# Mutating a nanobody against a ClbS/DfsB family protein

The target was a ClbS/DfsB family four-helix bundle protein.

Target sequence: MARPTTKLDLQTAADTEFEKLWTAVSAVPVEERERAGACEDWSVKDLLAHLHAWHEMTLRWEKIGSAGEKPVIPAEGYSFADTPALNEAIYQRTRNDAWEDIEARLRATHAELQSVITRYSNDDLFTKQRFQWTRSTSVGAYLVSATSSHYAWASKLIRKWSKTCQGT

Starting nanobody, numbered sequentially along the chain: EVQLVESGGGLVKPGGSLRLSCAASGFDLDDYFNFWFRQAPGKEREFVSAIHFDDSTYYADSVKGRFTISRDNAKNSLYLQMNSLRAEDTAVYYCVTADPFAIFGSEYWGQGTLVTVSS

The predicted pose of the binder on its target:
Amino acid sequence: MARPTTKLDLQTAADTEFEKLWTAVSAVPVEERERAGACEDWSVKDLLAHLHAWHEMTLRWEKIGSAGEKPVIPAEGYSFADTPALNEAIYQRTRNDAWEDIEARLRATHAELQSVITRYSNDDLFTKQRFQWTRSTSVGAYLVSATSSHYAWASKLIRKWSKTCQGT
Amino acid sequence: EVQLVESGGGLVKPGGSLRLSCAASGFDLDDYFNFWFRQAPGKEREFVSAIHFDDSTYYADSVKGRFTISRDNAKNSLYLQMNSLRAEDTAVYYCVTADPFAIFGSEYWGQGTLVTVSS
Repeated sequence: MARPTTKLDLQTAADTEFEKLWTAVSAVPVEERERAGACEDWSVKDLLAHLHAWHEMTLRWEKIGSAGEKPVIPAEGYSFADTPALNEAIYQRTRNDAWEDIEARLRATHAELQSVITRYSNDDLFTKQRFQWTRSTSVGAYLVSATSSHYAWASKLIRKWSKTCQGT
Repeated sequence: EVQLVESGGGLVKPGGSLRLSCAASGFDLDDYFNFWFRQAPGKEREFVSAIHFDDSTYYADSVKGRFTISRDNAKNSLYLQMNSLRAEDTAVYYCVTADPFAIFGSEYWGQGTLVTVSS
């Protein structure tokens, strides 16, 4: 799916791709959801925890930025060049979390991100450089990356893994 | 259709300069991470430089101070200014984009442009 460029398309794509994510998860046998292999060493559970961690970071940036301050992006001690190390840290921090907790957190932060999207006008979301904290891009671009685009990526990996787990 | 088309490669003497270009179509470069990678004969693909959607820039140690990455959003184009070229810079150079938050399977690669640094 192409990246959304309007508020309505983003709201629609975020929910559509979230439902596709859970459909992909449902096709994985329950006993395989915590087994490494869906993404290198990551399980399906680890993929969901990864999505949630990036939700939390995006929500933090928006909260700080909308208060008029400059958030540290992506996280304290990390630049975007350090994304592999950041993702590894997230994996190590979350790999022993319970499935039910990760699912609940991910659903909650998805709903919270939709609420954030709703509070912006279309122009505020997709006008690049409208807000200093998004630098050369837009609030909408960050929100696309945290939701529909990220869900589509994860769903593709999970569907591929599901076929491996089931055979034919 | 999503495309990345590199140009500007060629033969240059040591100490010379080249400017590589990458024209993107079908999406906006500044919504993604943008990279230059290179692959020398018989070697693995190697990170050269990145510019992220927030305009932060990064360089491999081997090219710092000699190469400059830039992006022209109006032309939807990525550039690599290569100065003080050395024989070891000989490689096929690739323009690459990736979704900022995804890890694998999100990279889209151009076809590459050959740079040869030779006497």

The structures and binding effects described here, however plausible, were computed rather than measured.

## 1. D54W

In CDR2 of the binder, D54 lay against the target loop residues F80 and R135. With D54W in place, predicted binding was weaker than for the starting design, which remained the incumbent, the best design so far. The tryptophan could not be placed reliably, so no contacts explained the loss, although its bulk may have been hard to accommodate.

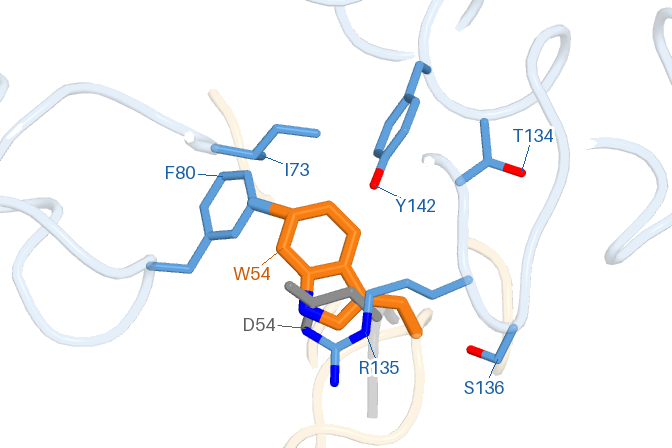
D54W, with the old side chain in gray, the new one in orange and target residues, including F80 and R135, in blue. In every panel, a dashed line is a polar contact in that particular model; the discussion ignores those that don't recur across predictions.

## 2. I103W

The binder was altered by I103W in CDR3, where the isoleucine only grazed target N87. Its modelled grip was thereby tightened, and the variant became the incumbent. The tryptophan rested against target A81, T83 and P84, while binder D31 lost a hydrogen bond to target T137. Giving a nearly idle position real contacts probably outweighed that loss.

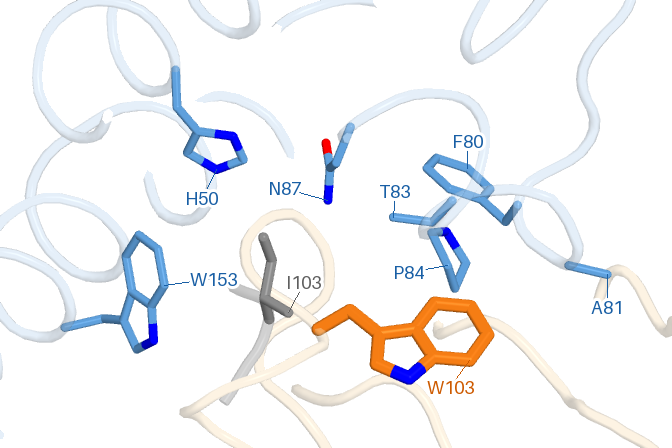
I103W beside target A81, T83, P84 and N87.

## 3. F101L

F101L shortened a CDR3 side chain that sat among target W54, W61, F80, S145, A146 and H150. To judge by the prediction, it left the binder holding the target far less tightly than the incumbent did, and F101 was kept. No dependable pose emerged for the leucine. In this background, a smaller, branched side chain may have filled the largely aromatic pocket poorly.

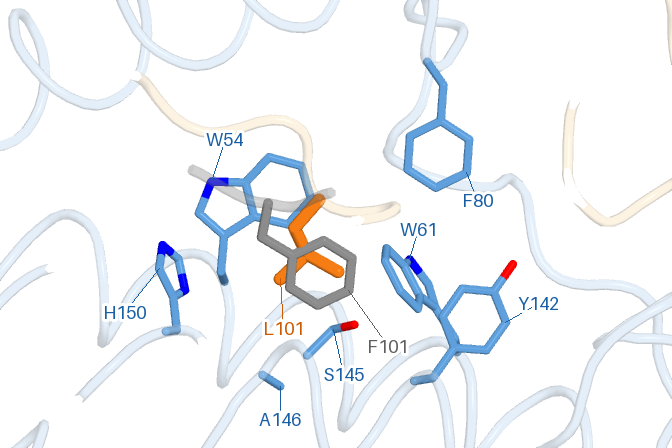
F101L among target W54, W61, F80, Y142 and H150.

## 4. P100T

P100T replaced a CDR3 proline that made only glancing contact with target S145. Relative to the incumbent, it made the computed interaction weaker and was dropped. The threonine hydrogen-bonded to target H150 and lay against both H150 and W153, and the backbone of binder F101 gained a hydrogen bond to target N87. These gains did not explain the result; perhaps the proline's rigid ring had helped to shape the loop.

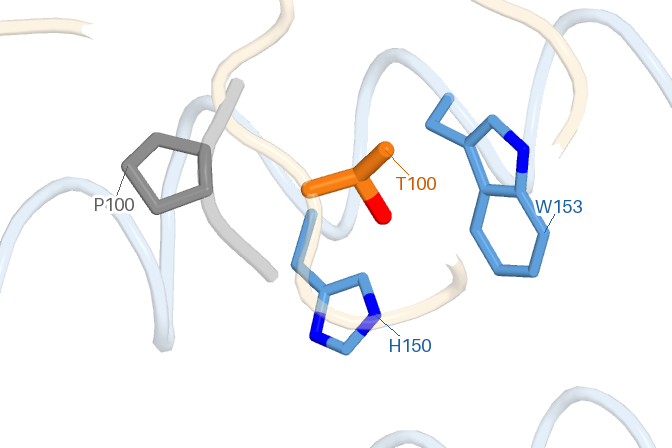
P100T near target H150 and W153, with the old binder laid onto the new pose.

## 5. A102P

A102P introduced a proline further along CDR3, where the alanine touched target W153. It rendered the binder less potent in predicted binding than the incumbent, so A102 stayed. The proline met target H150 and W153, and the binder backbone at positions 101 and 102 formed hydrogen bonds to target N87. Proline restricts backbone angles, and the resulting strain may have cost more than the added contacts returned.

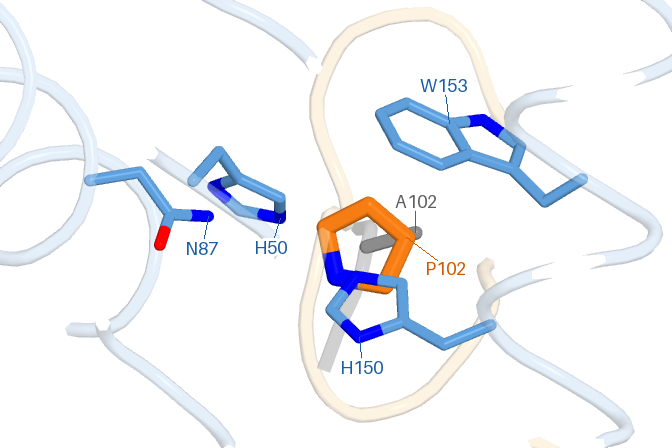
A102P with target H50, N87, H150 and W153.

## 6. G105Y

G105, also in CDR3, only brushed target W153. With G105Y in place, binding was expected to be weaker than for the incumbent, and the glycine was retained. The tyrosine reached target C39 and W153, while binder D31 and Y32 gained contacts, but binder D55 lost its hydrogen bond to target S136 and binder Y58 left target S79. Such scattered changes suggested that making room for the ring shifted the binder unfavorably.

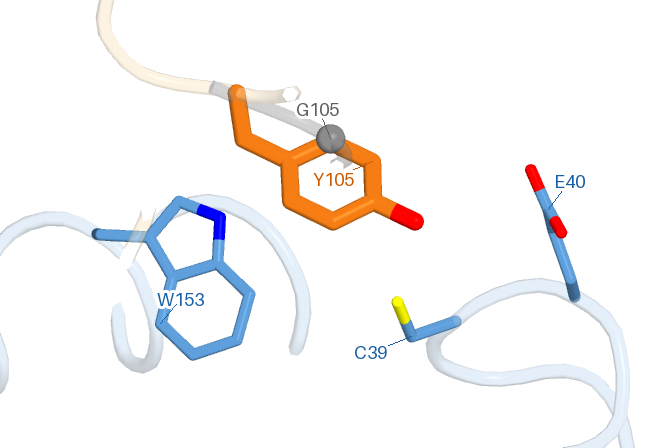
G105Y next to target C39, E40 and W153.

## 7. F101M

The binder was altered by F101M, which put a flexible chain in place of the CDR3 ring surrounded by target W54, W61, F80, S145, A146 and H150. Its predicted grip was greatly loosened, and the incumbent stood. Like leucine, methionine could not be positioned with confidence. This version of the binder seemed to depend on the ring to seat itself.

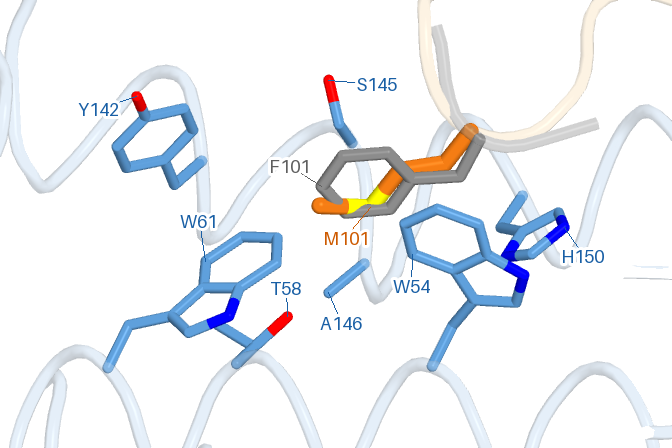
F101M among target W54, W61, Y142 and H150.

## 8. H52Y

H52Y enlarged a CDR2 residue that contacted target F80 and Y142. By the prediction, it left the binder holding the target more tightly, and it was carried forward with I103W. The tyrosine lay against target F80 and A81, while binder Y58 lost contact with target S79. The larger ring plausibly made a better match for this nonpolar stretch of target loop.

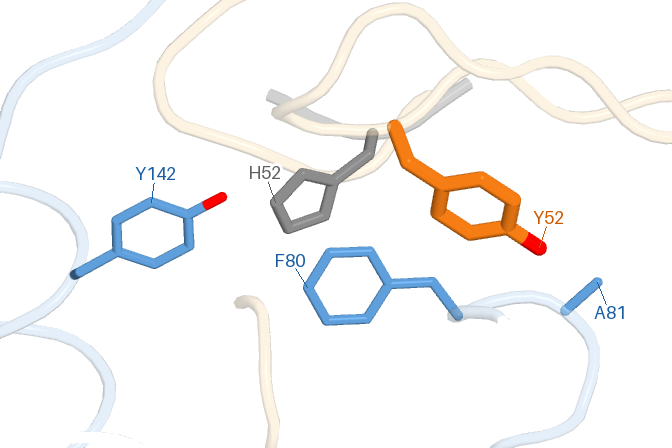
H52Y beside target F80, A81 and Y142.

## 9. D28N

D28N removed the charge from a CDR1 residue that formed a salt bridge with target K128. Relative to the incumbent, it made the modelled interaction neither appreciably stronger nor weaker, and D28 stayed. The asparagine had no lasting contact with the target. The bridge was apparently dispensable, perhaps because binder D30 and D31 could pair with the same lysine.

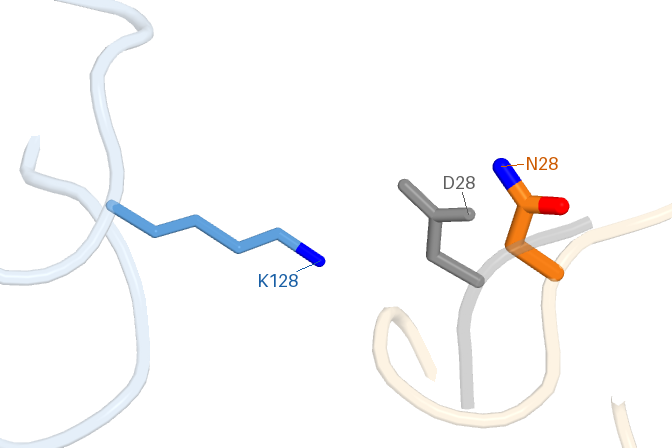
D28N and target K128.

## 10. W103P

W103P replaced the CDR3 tryptophan, which in the incumbent rested on target P84. It rendered the binder about as potent as before in predicted binding and was not adopted. The proline instead met target W42, H50 and W153, and binder D31 gained a backbone hydrogen bond to target R3. One set of contacts seemed to compensate for the other.

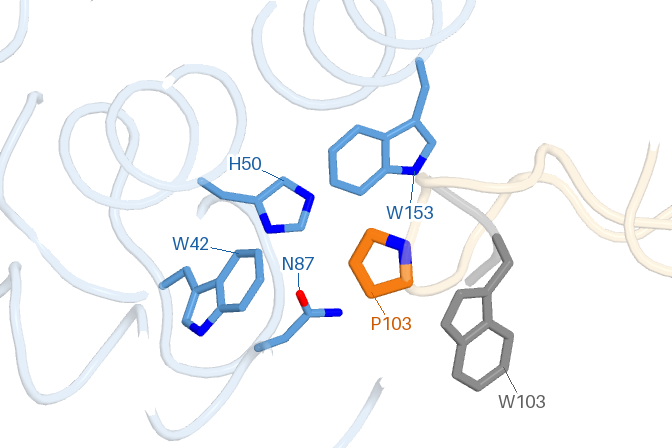
W103P near target W42, H50 and W153, with the old binder laid onto the new pose.

## 11. F53V

In CDR2, F53 lay against target T137 and Y142 and made a backbone hydrogen bond to target S136. With F53V in place, computed binding was far stronger than for the incumbent, which this variant replaced. The valine touched target F80 and Y142. Binder D28, D30 and D31 gained packing against target K128, S136 and A141, respectively, while binder F104 lost target C39. The smaller hydrophobic side chain probably let CDR1 settle closer to the target.

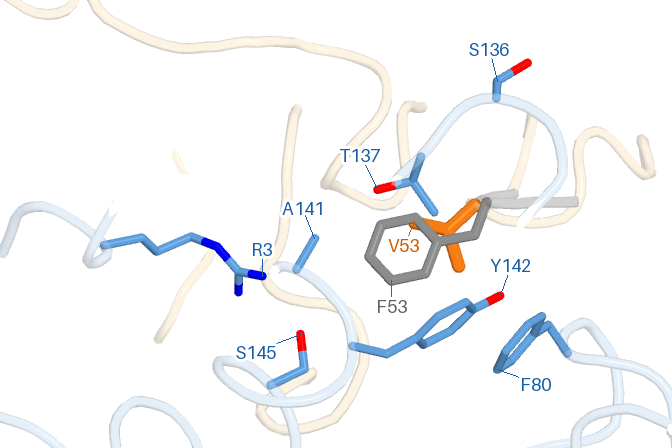
F53V with target F80, S136, T137, A141 and Y142.

## 12. F101M

The binder, now also carrying H52Y and F53V, was again altered by F101M. Here the phenylalanine contacted target W54, W61, Y142, S145, A146 and H150. The predicted grip stayed much as it was, and F101 was retained.

Methionine kept those neighbors except Y142 and preserved a backbone hydrogen bond to target H150. Binder D99 gained a hydrogen bond to target S145, and framework residue N73 lost one to target S136. The contrast with variant 7 suggested that the CDR2 mutations, singly or together, had made the interface less reliant on the ring.

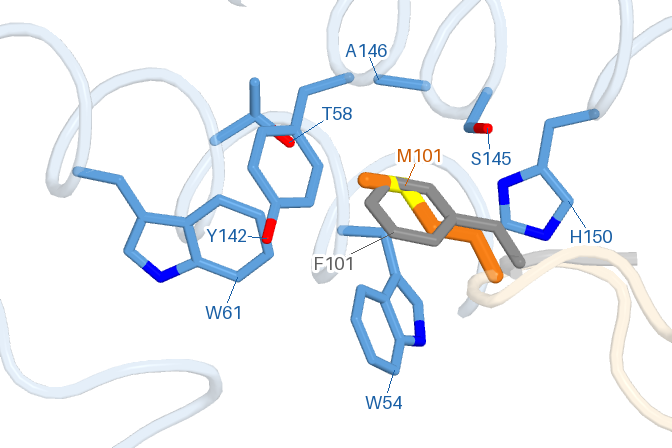
F101M amid target W54, W61, S145, A146 and H150.

## 13. F101Y

F101Y added a hydroxyl to the same CDR3 ring, in its pocket among the target's helices. In the model, it left the binder holding the target about as tightly as the incumbent, which was unchanged. The tyrosine kept the phenylalanine's contacts and added a hydrogen bond to target T58. That bond may only have repaid the cost of stripping water from the hydroxyl.

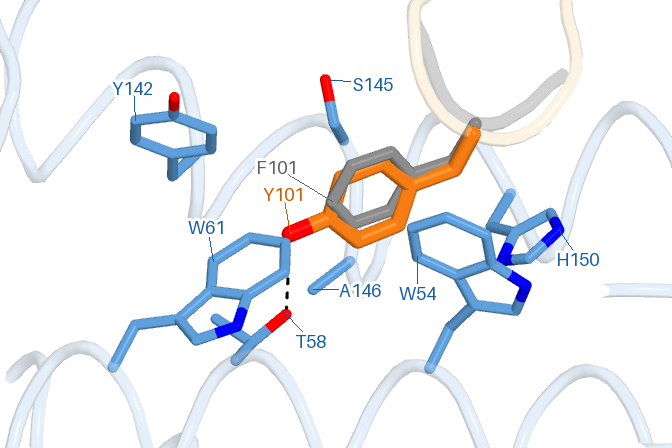
F101Y with target W54, T58, W61 and H150.

## 14. F33H

F33H placed a smaller, more polar ring at a CDR1 position that touched target F80. Relative to the incumbent, it made the predicted interaction stronger and was carried forward. The histidine still lay against F80, and binder V53 gained contact with target T137. So small a change in contacts explained little, though the smaller ring may have eased the fit of CDR2.

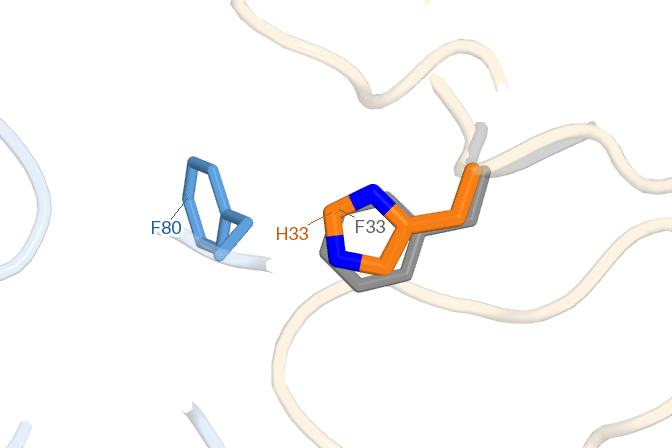
F33H beside target F80.

## 15. D28E

D28E lengthened the acidic CDR1 side chain that lay along target K128 and formed a salt bridge with it. It rendered the binder about as potent in computed binding as the incumbent, so D28 remained. Glutamate preserved both interactions, and its extra reach apparently offered nothing against a flexible lysine.

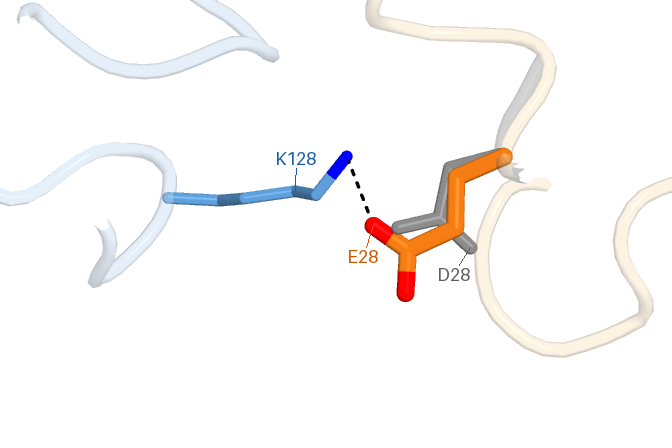
D28E and target K128.

## 16. W103Q

In the incumbent's CDR3, W103 rested against target T83 and P84. With W103Q in place, expected binding was about the same, and the tryptophan was kept. The glutamine lay against target W42 and W153 and hydrogen-bonded to target N87. As with proline, different partners seemed to make up for those lost.

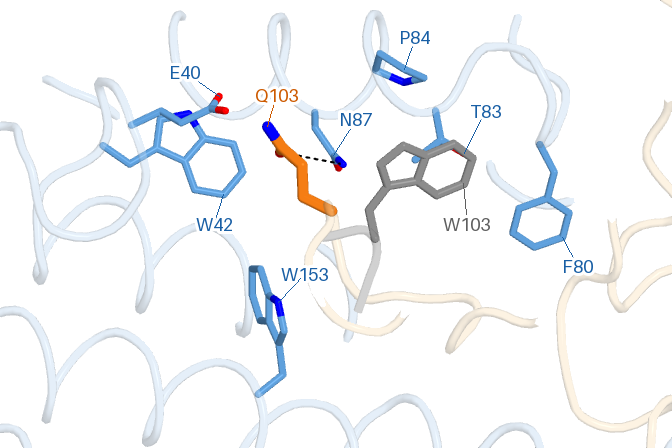
W103Q among target W42, T83, P84, N87 and W153.

## The final design and what the predictions favor

The best design overall was F33H/H52Y/F53V/I103W. It was predicted to bind far better than the starting nanobody, and its interface was modelled with confidence.

Final sequence: EVQLVESGGGLVKPGGSLRLSCAASGFDLDDYHNFWFRQAPGKEREFVSAIYVDDSTYYADSVKGRFTISRDNAKNSLYLQMNSLRAEDTAVYYCVTADPFAWFGSEYWGQGTLVTVSS

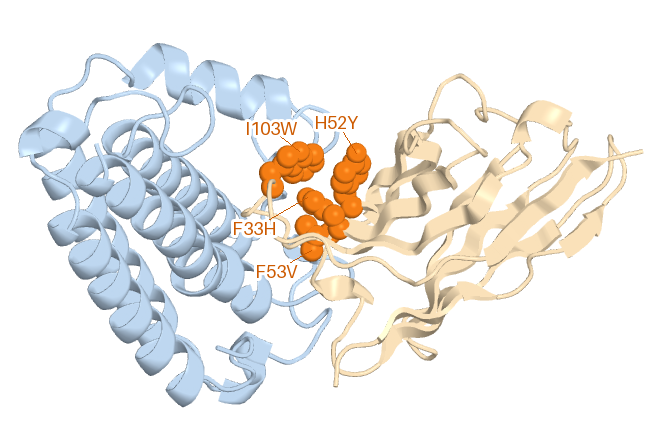
The final complex, with the target in pale blue, the binder in pale orange and the F33H/H52Y/F53V/I103W side chains as orange spheres.

The predictions favor a binder that fills the helical pocket of target W54, W61, Y142, S145, A146 and H150 from position 101. Phenylalanine served throughout, and tyrosine and methionine matched it once Y52 and V53 were present. Before then, both leucine and methionine were very costly. Binder position 103 appeared to need contact more than a particular chemistry: tryptophan surpassed isoleucine, and proline and glutamine did about as well as tryptophan.

Around target F80, the predictions favor histidine at binder position 33, tyrosine at 52 and, above all, a compact valine rather than phenylalanine at 53. Acidic binder residues at 28, 30 and 31 paired with target K128, and binder D99 with target R3, although the charge at 28 could be spared.

The predictions disfavor bulky aromatics at binder positions 54 and 105, threonine in place of P100, and proline in place of A102. The last three of these mutations all added contacts yet weakened modelled binding, which suggests that loop shape and overall fit matter more here than extra contacts.